Q: How can an antibody grip a site made largely of loops, where backbone groups, aromatic rings and charges sit side by side? The target is a bacterial cupin domain-containing protein.

Target: MSNIEYLRIFADEEGCSHFETKTVDLATRSYAPPAPSLNASVMESADNSVFLELPIGWFGDWHPTPVRQWLVLMTGTCEFEVGDGEKAIRKAGDIIMLDDLTGNGHQAKVLGDEPVRITAIHFS

Starting Fv: VH: QVQLVQSGAEVKKPGSSVKVSCKASGYNSKLRYVEWVRQAPGQGLEWMGIINAYSGIADYNQRFKGRVTITADESTSTAYMELSSLRSEDTAVYYCARFIWLDGVAILLWGQGTLVTVSS VL: DIVMTQTPLSLSVTPGQPASISCRSSQSLLGLFNKIALHWYLQKPGQSPQLLIYEASNRYSGVPDRFSGSGSGTDFTLKISRVEAEDVGVYYCMQNLQYPLTFGQGTKLEIK

Structure prediction before any mutation:
Amino acid sequence: MSNIEYLRIFADEEGCSHFETKTVDLATRSYAPPAPSLNASVMESADNSVFLELPIGWFGDWHPTPVRQWLVLMTGTCEFEVGDGEKAIRKAGDIIMLDDLTGNGHQAKVLGDEPVRITAIHFS
Amino acid sequence: QVQLVQSGAEVKKPGSSVKVSCKASGYNSKLRYVEWVRQAPGQGLEWMGIINAYSGIADYNQRFKGRVTITADESTSTAYMELSSLRSEDTAVYYCARFIWLDGVAILLWGQGTLVTVSS
Amino acid sequence: DIVMTQTPLSLSVTPGQPASISCRSSQSLLGLFNKIALHWYLQKPGQSPQLLIYEASNRYSGVPDRFSGSGSGTDFTLKISRVEAEDVGVYYCMQNLQYPLTFGQGTKLEIK
């Protein structure tokens, strides 16, 4: 049994955002026959997908997420900060669940000399 | 809690330049993004440009093409707007502003304005 | 650039009477997540602009309920149900869908 680790950003009852490290479990499944079985998670219905590019030097001051969403980081390095003061650096290959729908949200900024490109998947 | 305090009024001759300062002070006084907007006497509001104080990268309204330079100094929490080759039409109140997140909405927090008078 | 057109450019209103201000944009102001990037500001004499209505129809904190905003797409309206003396100033619509930020020409409200 394998899994994928991701960082969740969520708001507590008082509107303060926090980090939480979580996993998605993968199980062997027949996905696209006649191709051999692979490891897949349970399926979740999604609303939209969108590609984002955060330019070099980009800074997103405190804001909640507009919608519950996956962020799949494709390039670059991004620092996130949450309401309790904790910071986390994430880069290409990392996955974040934005789930801080209320409160002051999180802060994010692009580090280094590479833009951050993201595939975002929105849930309703 | 954050306040934007601008430099004082200036009188300038045509062809010269002016540099207006905008200092962030108080709680949460980091500059972040600083916008510049001007208002000629009896006229509406005109956006001049923005700086990302973290990166130092600025973007400008094409109408000012090459005459405006916006800079920031994070160590003093101060942004600057310099307008060169002044004309009488540049007589205006110059505002700095920044978006802040307040009461669940992004609002513009404005400085008090700086009157720049261009006359011969 | 998104052009913002306000009408009328001035209003003279008897206290207690309604006022209505129109703002039209050169393109739709509907942003992502169905948020409308249209906001109304009041600049009272000698002051910096202050927010009244955000996202077309939401009153900002502390704004009296006699102010209301409506509209979508390219057509927006600010209404004051009963004008009071303190409402004197210049009203601006502003879009922040894209840079440059652009403002309507302003509507000067006076008491007659």
């Amino acid at each position: 049994m394998s899994n994928i680790e991701y960082l969740r950003i969520f708001a507590d009852e008082e509107g303060c955002s926090h980090f939480e490290t979580k996993t998605v479990d993968l199980a062997t499944r027949s996905y696209a026959p006649p191709a051999p079985s692979l490891n897949a998670s349970v399926m979740e219905s999604a609303d939209n997908s969108v590609f984002l590019e955060l330019p070099i030097g980009w800074f997103g001051d405190w804001h909640p997420t507009p919608v519950r969403q996956w962020l799949v980081l494709m390039t670059g390095t991004c620092e996130f900060e949450v309401g309790d003061g904790e910071k986390a650096i994430r880069k290409a290959g990392d996955i974040i669940m934005l789930d801080d729908l209320t409160g002051n949200g999180h802060q994010a900024k692009v580090l280094g000399d590479e833009p951050v490109r993201i595939t975002a998947i929105h849930f309703s | 809690q954050v306040q934007l305090v601008q430099s004082g009024a200036e009188v300038k001759k045509p062809g010269s330049s002016v540099k207006v300062s905008c200092k962030a002070s108080g709680y949460n006084s980091k500059l972040r993004y600083v916008e510049w907007v001007r208002q000629a006497p009896g006229q509406g509001l005109e956006w001049m440009g923005i700086i990302n104080a973290y990166s130092g990268i600025a973007d400008y309204n094409q109408r000012f093409k090459g005459r405006v330079t916006i800079t920031a100094d994070e160590s003093t929490s101060t942004a600057y707007m310099e307008l060169s080759s002044l004309r009488s039409e540049d007589t205006a109140v110059y505002y700095c502003a920044r978006f802040i997140w307040l009461d669940g909405v992004a609002i513009l927090l404005w400085g008090q304005g700086t009157l720049v008078t261009v006359s011969s | 650039d998104i052009v913002m057109t306000q009408t009328p450019l001035s209003l003279s209103v008897t206290p207690g009477q309604p006022a209505s201000i129109s703002c039209r944009s050169s393109q739709s102001l509907l942003g992502l997540f169905n948020k409308i990037a249209l906001h109304w500001y009041l600049q009272k004499p000698g002051q910096s602009p202050q927010l009244l209505i955000y996202e077309a129809s939401n009153r900002y904190s502390g704004v009296p309920d006699r102010f209301s905003g409506s509209g979508s797409g390219t057509d927006f309206t600010l209404k004051i149900s009963r004008v009071e003396a303190e409402d004197v100033g210049v009203y601006y619509c502003m879009q922040n869908l894209q840079y440059p930020l652009t403002f309507g020409q302003g509507t000067k409200l006076e008491i007659k």

A: It must offer both polar partners and nonpolar surfaces. All structures and binding effects here are computed, not measured. Numbering runs sequentially along each chain, and binder residues are marked heavy or light.

Q: With the starting design as the reference, what do heavy R32→W, Y33→I, N52→S and Y54→Q do?

A: Heavy R32 lies against target F59 and forms a salt bridge with target D61. Heavy Y33, N52 and Y54 hydrogen-bond to the backbone of target F59, G57 and V110, respectively. The mutant is expected to be a far weaker binder. It has no reliable pose, plausibly because several polar anchors change together.

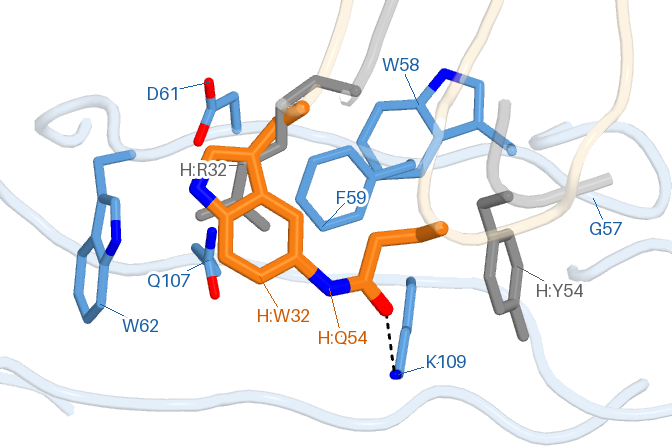
Heavy R32→W and Y54→Q near target F59, D61 and K109, with old side chains gray, new ones orange and target residues blue. Each close-up shows one of several predicted models, with close polar atoms joined by dashes; some don't hold up in repeat predictions, and the text doesn't count them.

Q: What about heavy Y33→V, N52→M, S55→A and W101→E?

A: The first two make those backbone bonds, while heavy S55 rests on target G57 and heavy W101 on target P64. This set is predicted to be highly deleterious. Its placement is uncertain, though losing two packed rings may contribute.

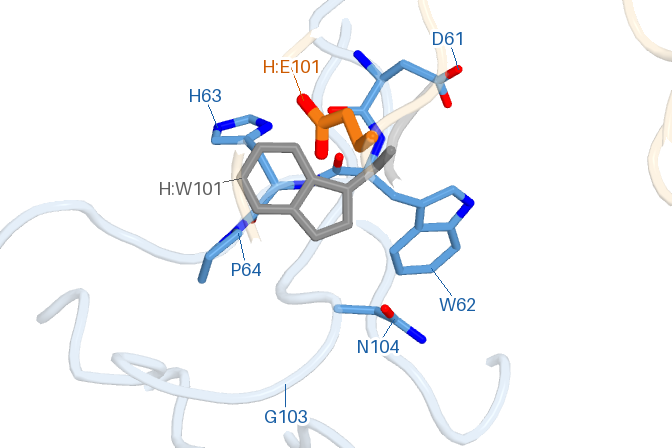
Heavy W101→E, overlaid on the reference pose, near target P64 and G103.

Q: And heavy K30→T, Y33→G and L102→E with light Y60→F?

A: Only heavy Y33 has a steady partner, target F59. The mutant is far inferior by the score and cannot be placed confidently. Losing that tyrosine is the likeliest cause, although it is not isolated.

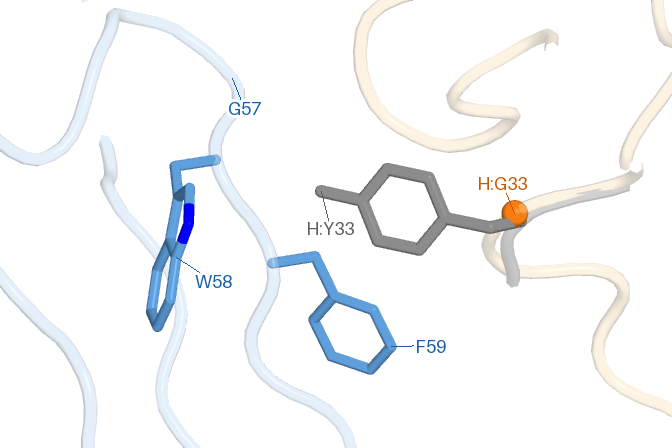
Heavy Y33→G, overlaid on the reference pose, beside target W58 and F59.

Q: How do heavy R32→K and Y33→L fare?

A: Both original residues lean on target F59, and the arginine pairs with target D61. The pair is predicted to be very harmful. No dependable pose emerges, suggesting that retaining charge and hydrophobicity is not enough.

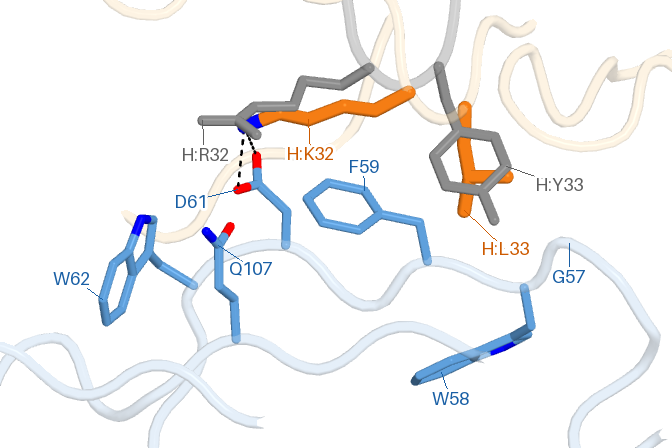
Heavy R32→K and Y33→L near target F59 and D61.

Q: What follows from heavy K30→N, S55→A and I107→V with light A37→L?

A: Of these, only heavy S55 consistently meets the target, at G57. This mutant is expected to be a stronger binder and becomes the reference. The alanine keeps that contact, heavy R32 gains a hydrogen bond to target Q107, and heavy W101 reaches target N104. The loops may settle differently, but no single mutation can take credit.

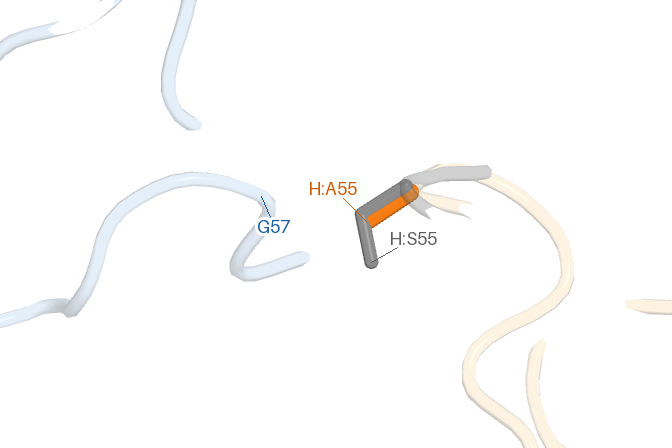
Heavy S55→A beside target G57.

Q: And heavy R32→G alone?

A: The arginine engages target F59, D61 and Q107. Removing it is predicted to be beneficial, so the reference now carries glycine. This only grazes target F59, and heavy W101 loses target N104, so the contacts do not explain the gain. Perhaps glycine relieves loop strain or avoids the cost of partly burying a charge.

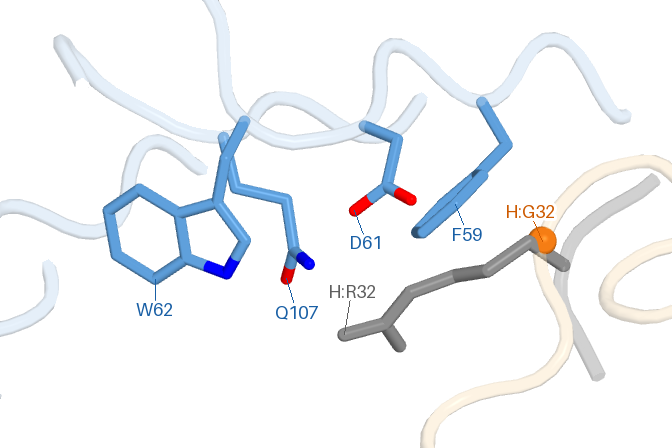
Heavy R32→G near target F59, D61 and Q107.

Q: What of heavy Y54→I and W101→F?

A: Heavy Y54 nestles against target G57, W58, F59 and K109 while bonding to the V110 backbone. Heavy W101 covers target P64 and bonds to the G103 backbone. A much weaker binder is expected. The pose is unresolved, but neither replacement side chain can hydrogen-bond, which may matter.

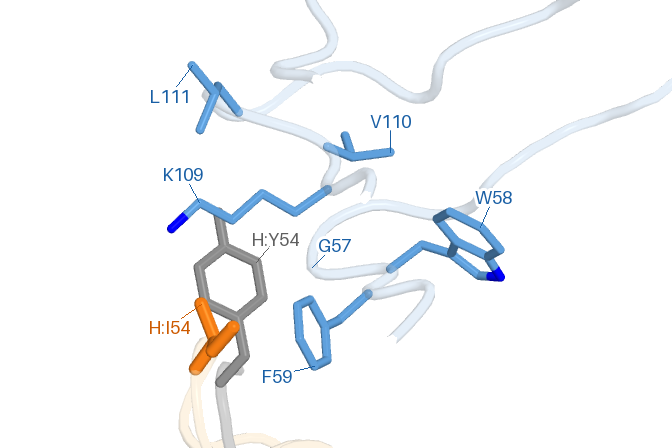
Heavy Y54→I near target W58, K109 and V110.

Q: Suppose heavy V34→I, Y54→W and F99→K accompany light Y99→E?

A: Besides heavy Y54 with its contacts, only heavy F99 reaches the target, brushing D61. By the score, this is far inferior, and no clear pose results. Tryptophan may fit the tyrosine's niche poorly, though the other mutations could contribute.

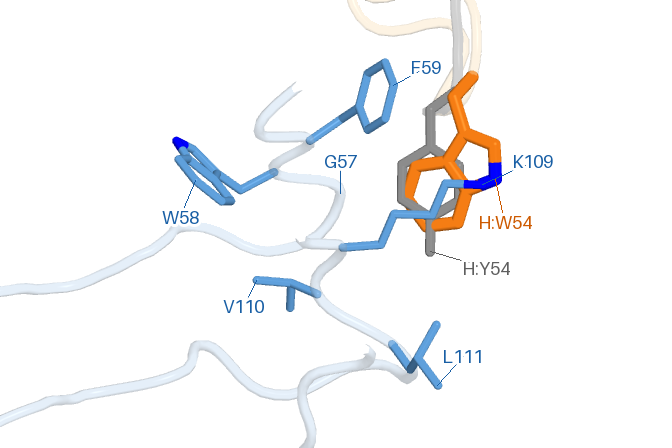
Heavy Y54→W near target G57, K109 and V110.

Q: What happens with heavy G32→V and Y54→F?

A: The glycine skims target F59, and the tyrosine bonds to target V110. The combination is predicted to be harmful. Valine lightly touches target F59 and D61. Phenylalanine still meets target G57, F59 and K109 but loses the W58 contact and V110 bond. The missing hydroxyl is a likely cause, though valine may share the blame.

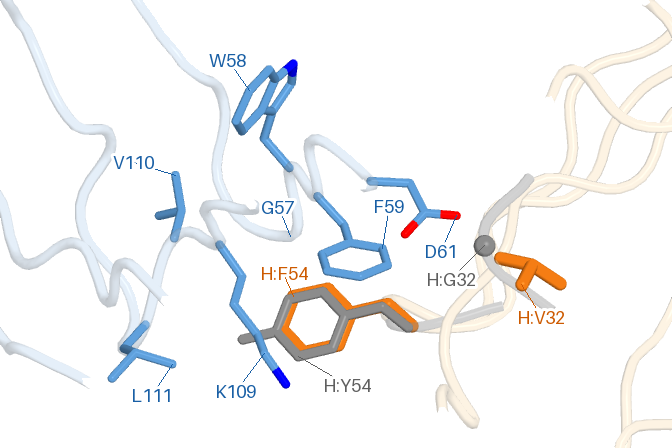
Heavy Y54→F and G32→V near target F59, D61 and V110.

Q: And light N96→D?

A: This asparagine has no lasting target contact. The mutation is predicted to be deleterious. Aspartate has none either, so contacts leave this unexplained; the added charge might disturb its own loop.

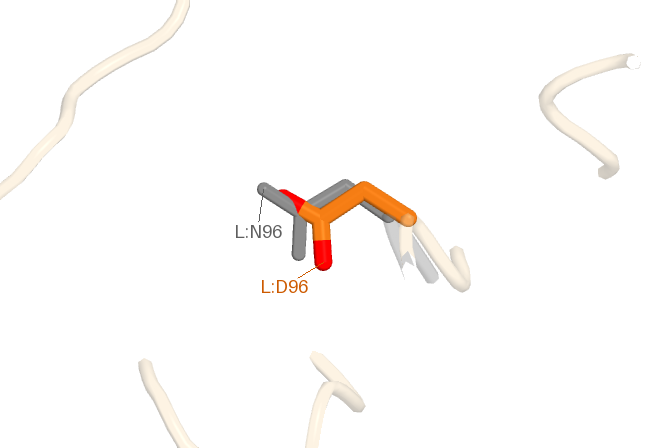
Light N96→D, with no target residue close enough to draw.

Q: How about heavy N30→G, V34→I, A55→S and L102→E?

A: Heavy N30 just reaches target Q107, heavy A55 sits on target G57, and the others lack steady partners. The mutant is inferior by the score. Serine keeps its contact while glycine makes none, a small difference that identifies no clear cause.

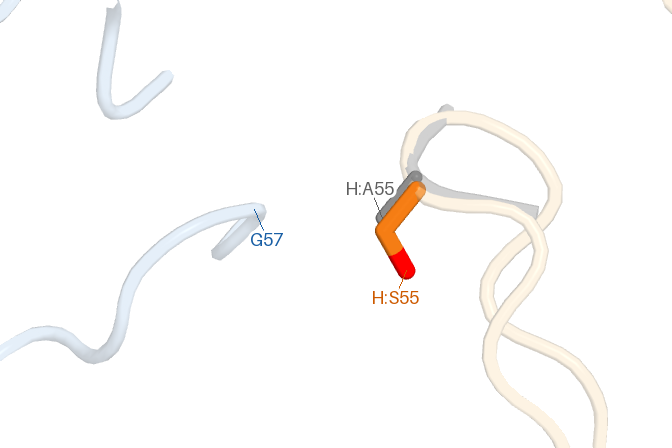
Heavy A55→S beside target G57.

Q: What does heavy Y54→R do by itself?

A: The tyrosine spans the target's G57 loop and K109 strand. Its replacement is predicted to be severely deleterious, leaving no trustworthy pose. Arginine probably cannot reproduce the ring's fit, and target K109 may repel it.

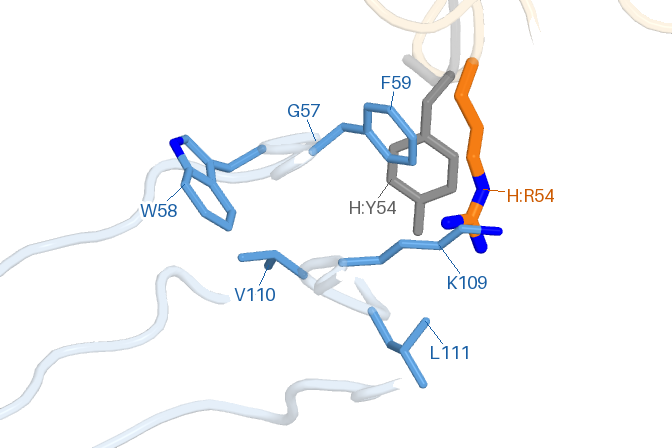
Heavy Y54→R, overlaid on the reference pose, near target G57 and K109.

Q: And heavy N28→V with Y54→L?

A: The asparagine grazes target W62, and the tyrosine occupies that same niche. This mutant is expected to be a far weaker binder. Its geometry is uncertain, but leucine lacks both the flat ring and the hydroxyl, a plausible reason.

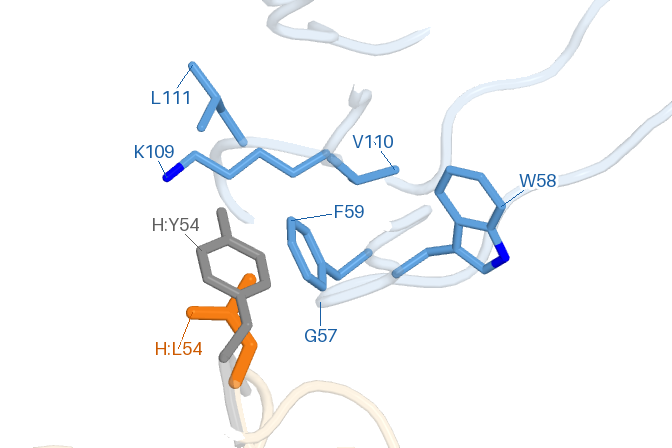
Heavy Y54→L near target F59, K109 and V110.

Q: What about heavy Y54→K?

A: Again, the tyrosine supplies packing and the bond to target V110. Lysine is predicted to be very harmful, with no settled pose. A flexible cation presumably suits this spot beside target K109 poorly.

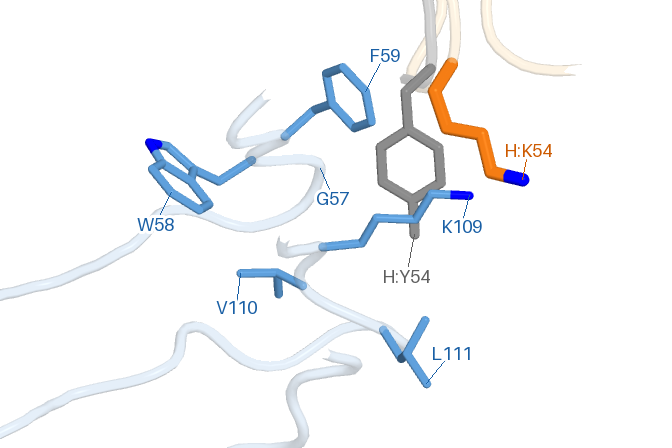
Heavy Y54→K, overlaid on the reference pose, near target K109 and V110.

Q: How do heavy G32→Y and F99→Y compare with the reference?

A: The original residues make glancing contact with target F59 and D61, respectively. The result is far inferior by the score. Without a reliable pose, crowding by the added bulk is only a guess.

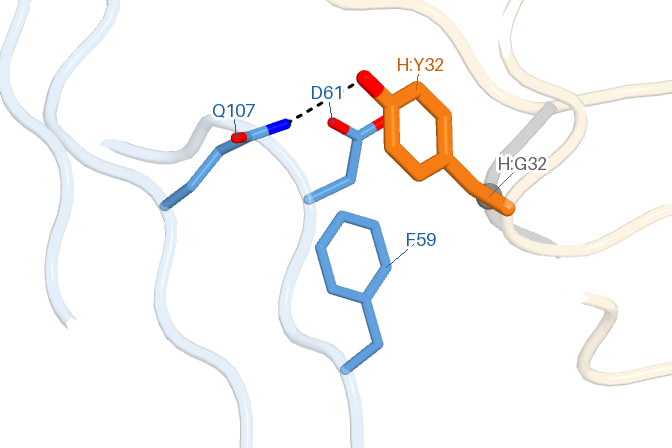
Heavy G32→Y near target F59, D61 and Q107.

Q: And heavy S29→K with light Y99→E?

A: Neither original residue steadily touches the target. Together the mutations are predicted to be helpful, and both enter the reference. The new residues also lack steady contacts, but heavy N28 gains a hydrogen bond to target D61. An indirect loop adjustment seems possible, with neither mutation isolated.

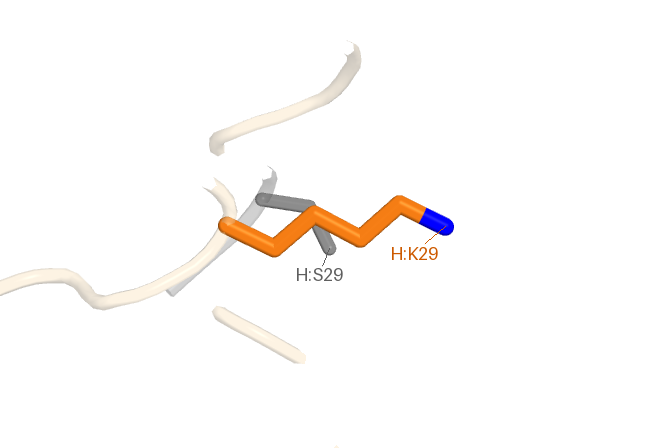
Heavy S29→K, with no target residue close enough to draw.

Q: What comes of heavy N30→Q, N52→Y, A55→M and R98→G?

A: Heavy N30 now rests on target F59, heavy N52 and A55 meet target G57, and heavy R98 forms a salt bridge with target D61. A much weaker binder is expected, and its placement is unclear. Crowding near target G57 and losing the salt bridge could both contribute.

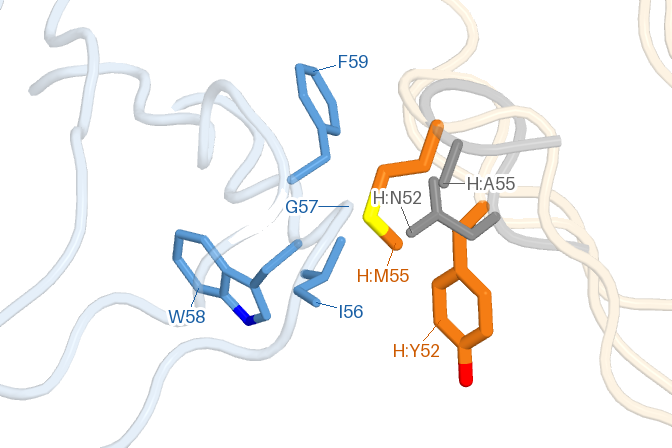
Heavy N52→Y and A55→M, overlaid on the reference pose, near target G57 and W58.

Q: Which design is best overall?

A: The one carrying heavy S29→K, K30→N, R32→G, S55→A and I107→V with light A37→L and Y99→E. It is far superior to the start by the score, and its predicted interface is moderately confident.

Final Fv: VH: QVQLVQSGAEVKKPGSSVKVSCKASGYNKNLGYVEWVRQAPGQGLEWMGIINAYAGIADYNQRFKGRVTITADESTSTAYMELSSLRSEDTAVYYCARFIWLDGVAVLLWGQGTLVTVSS VL: DIVMTQTPLSLSVTPGQPASISCRSSQSLLGLFNKILLHWYLQKPGQSPQLLIYEASNRYSGVPDRFSGSGSGTDFTLKISRVEAEDVGVYYCMQNLQEPLTFGQGTKLEIK

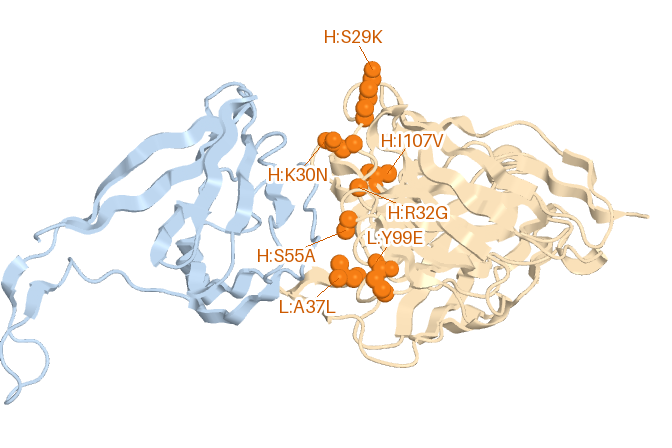
The final complex, with the target pale blue, the binder pale orange and side chains that differ from the start as orange spheres.

Q: What does this target want from a binder?

A: The predictions favor side chains that pack against the target while hydrogen-bonding to its backbone. Tyrosine at heavy 54 is the clearest case, and heavy Y33 and W101 appear to act similarly, though they change only alongside other residues. Around target G57, the favored design keeps a compact polar heavy N52 and a small heavy A55. Target D61 takes a salt bridge from heavy R98 and a hydrogen bond from heavy N28. Light F33, never varied, covers target P66, V67 and H122.

The predictions also favor glycine over arginine at heavy 32, despite its fewer contacts. They argue against positive charge at heavy 54, aspartate at light 96 and, more tentatively, bulky replacements at heavy 32, 52 and 55.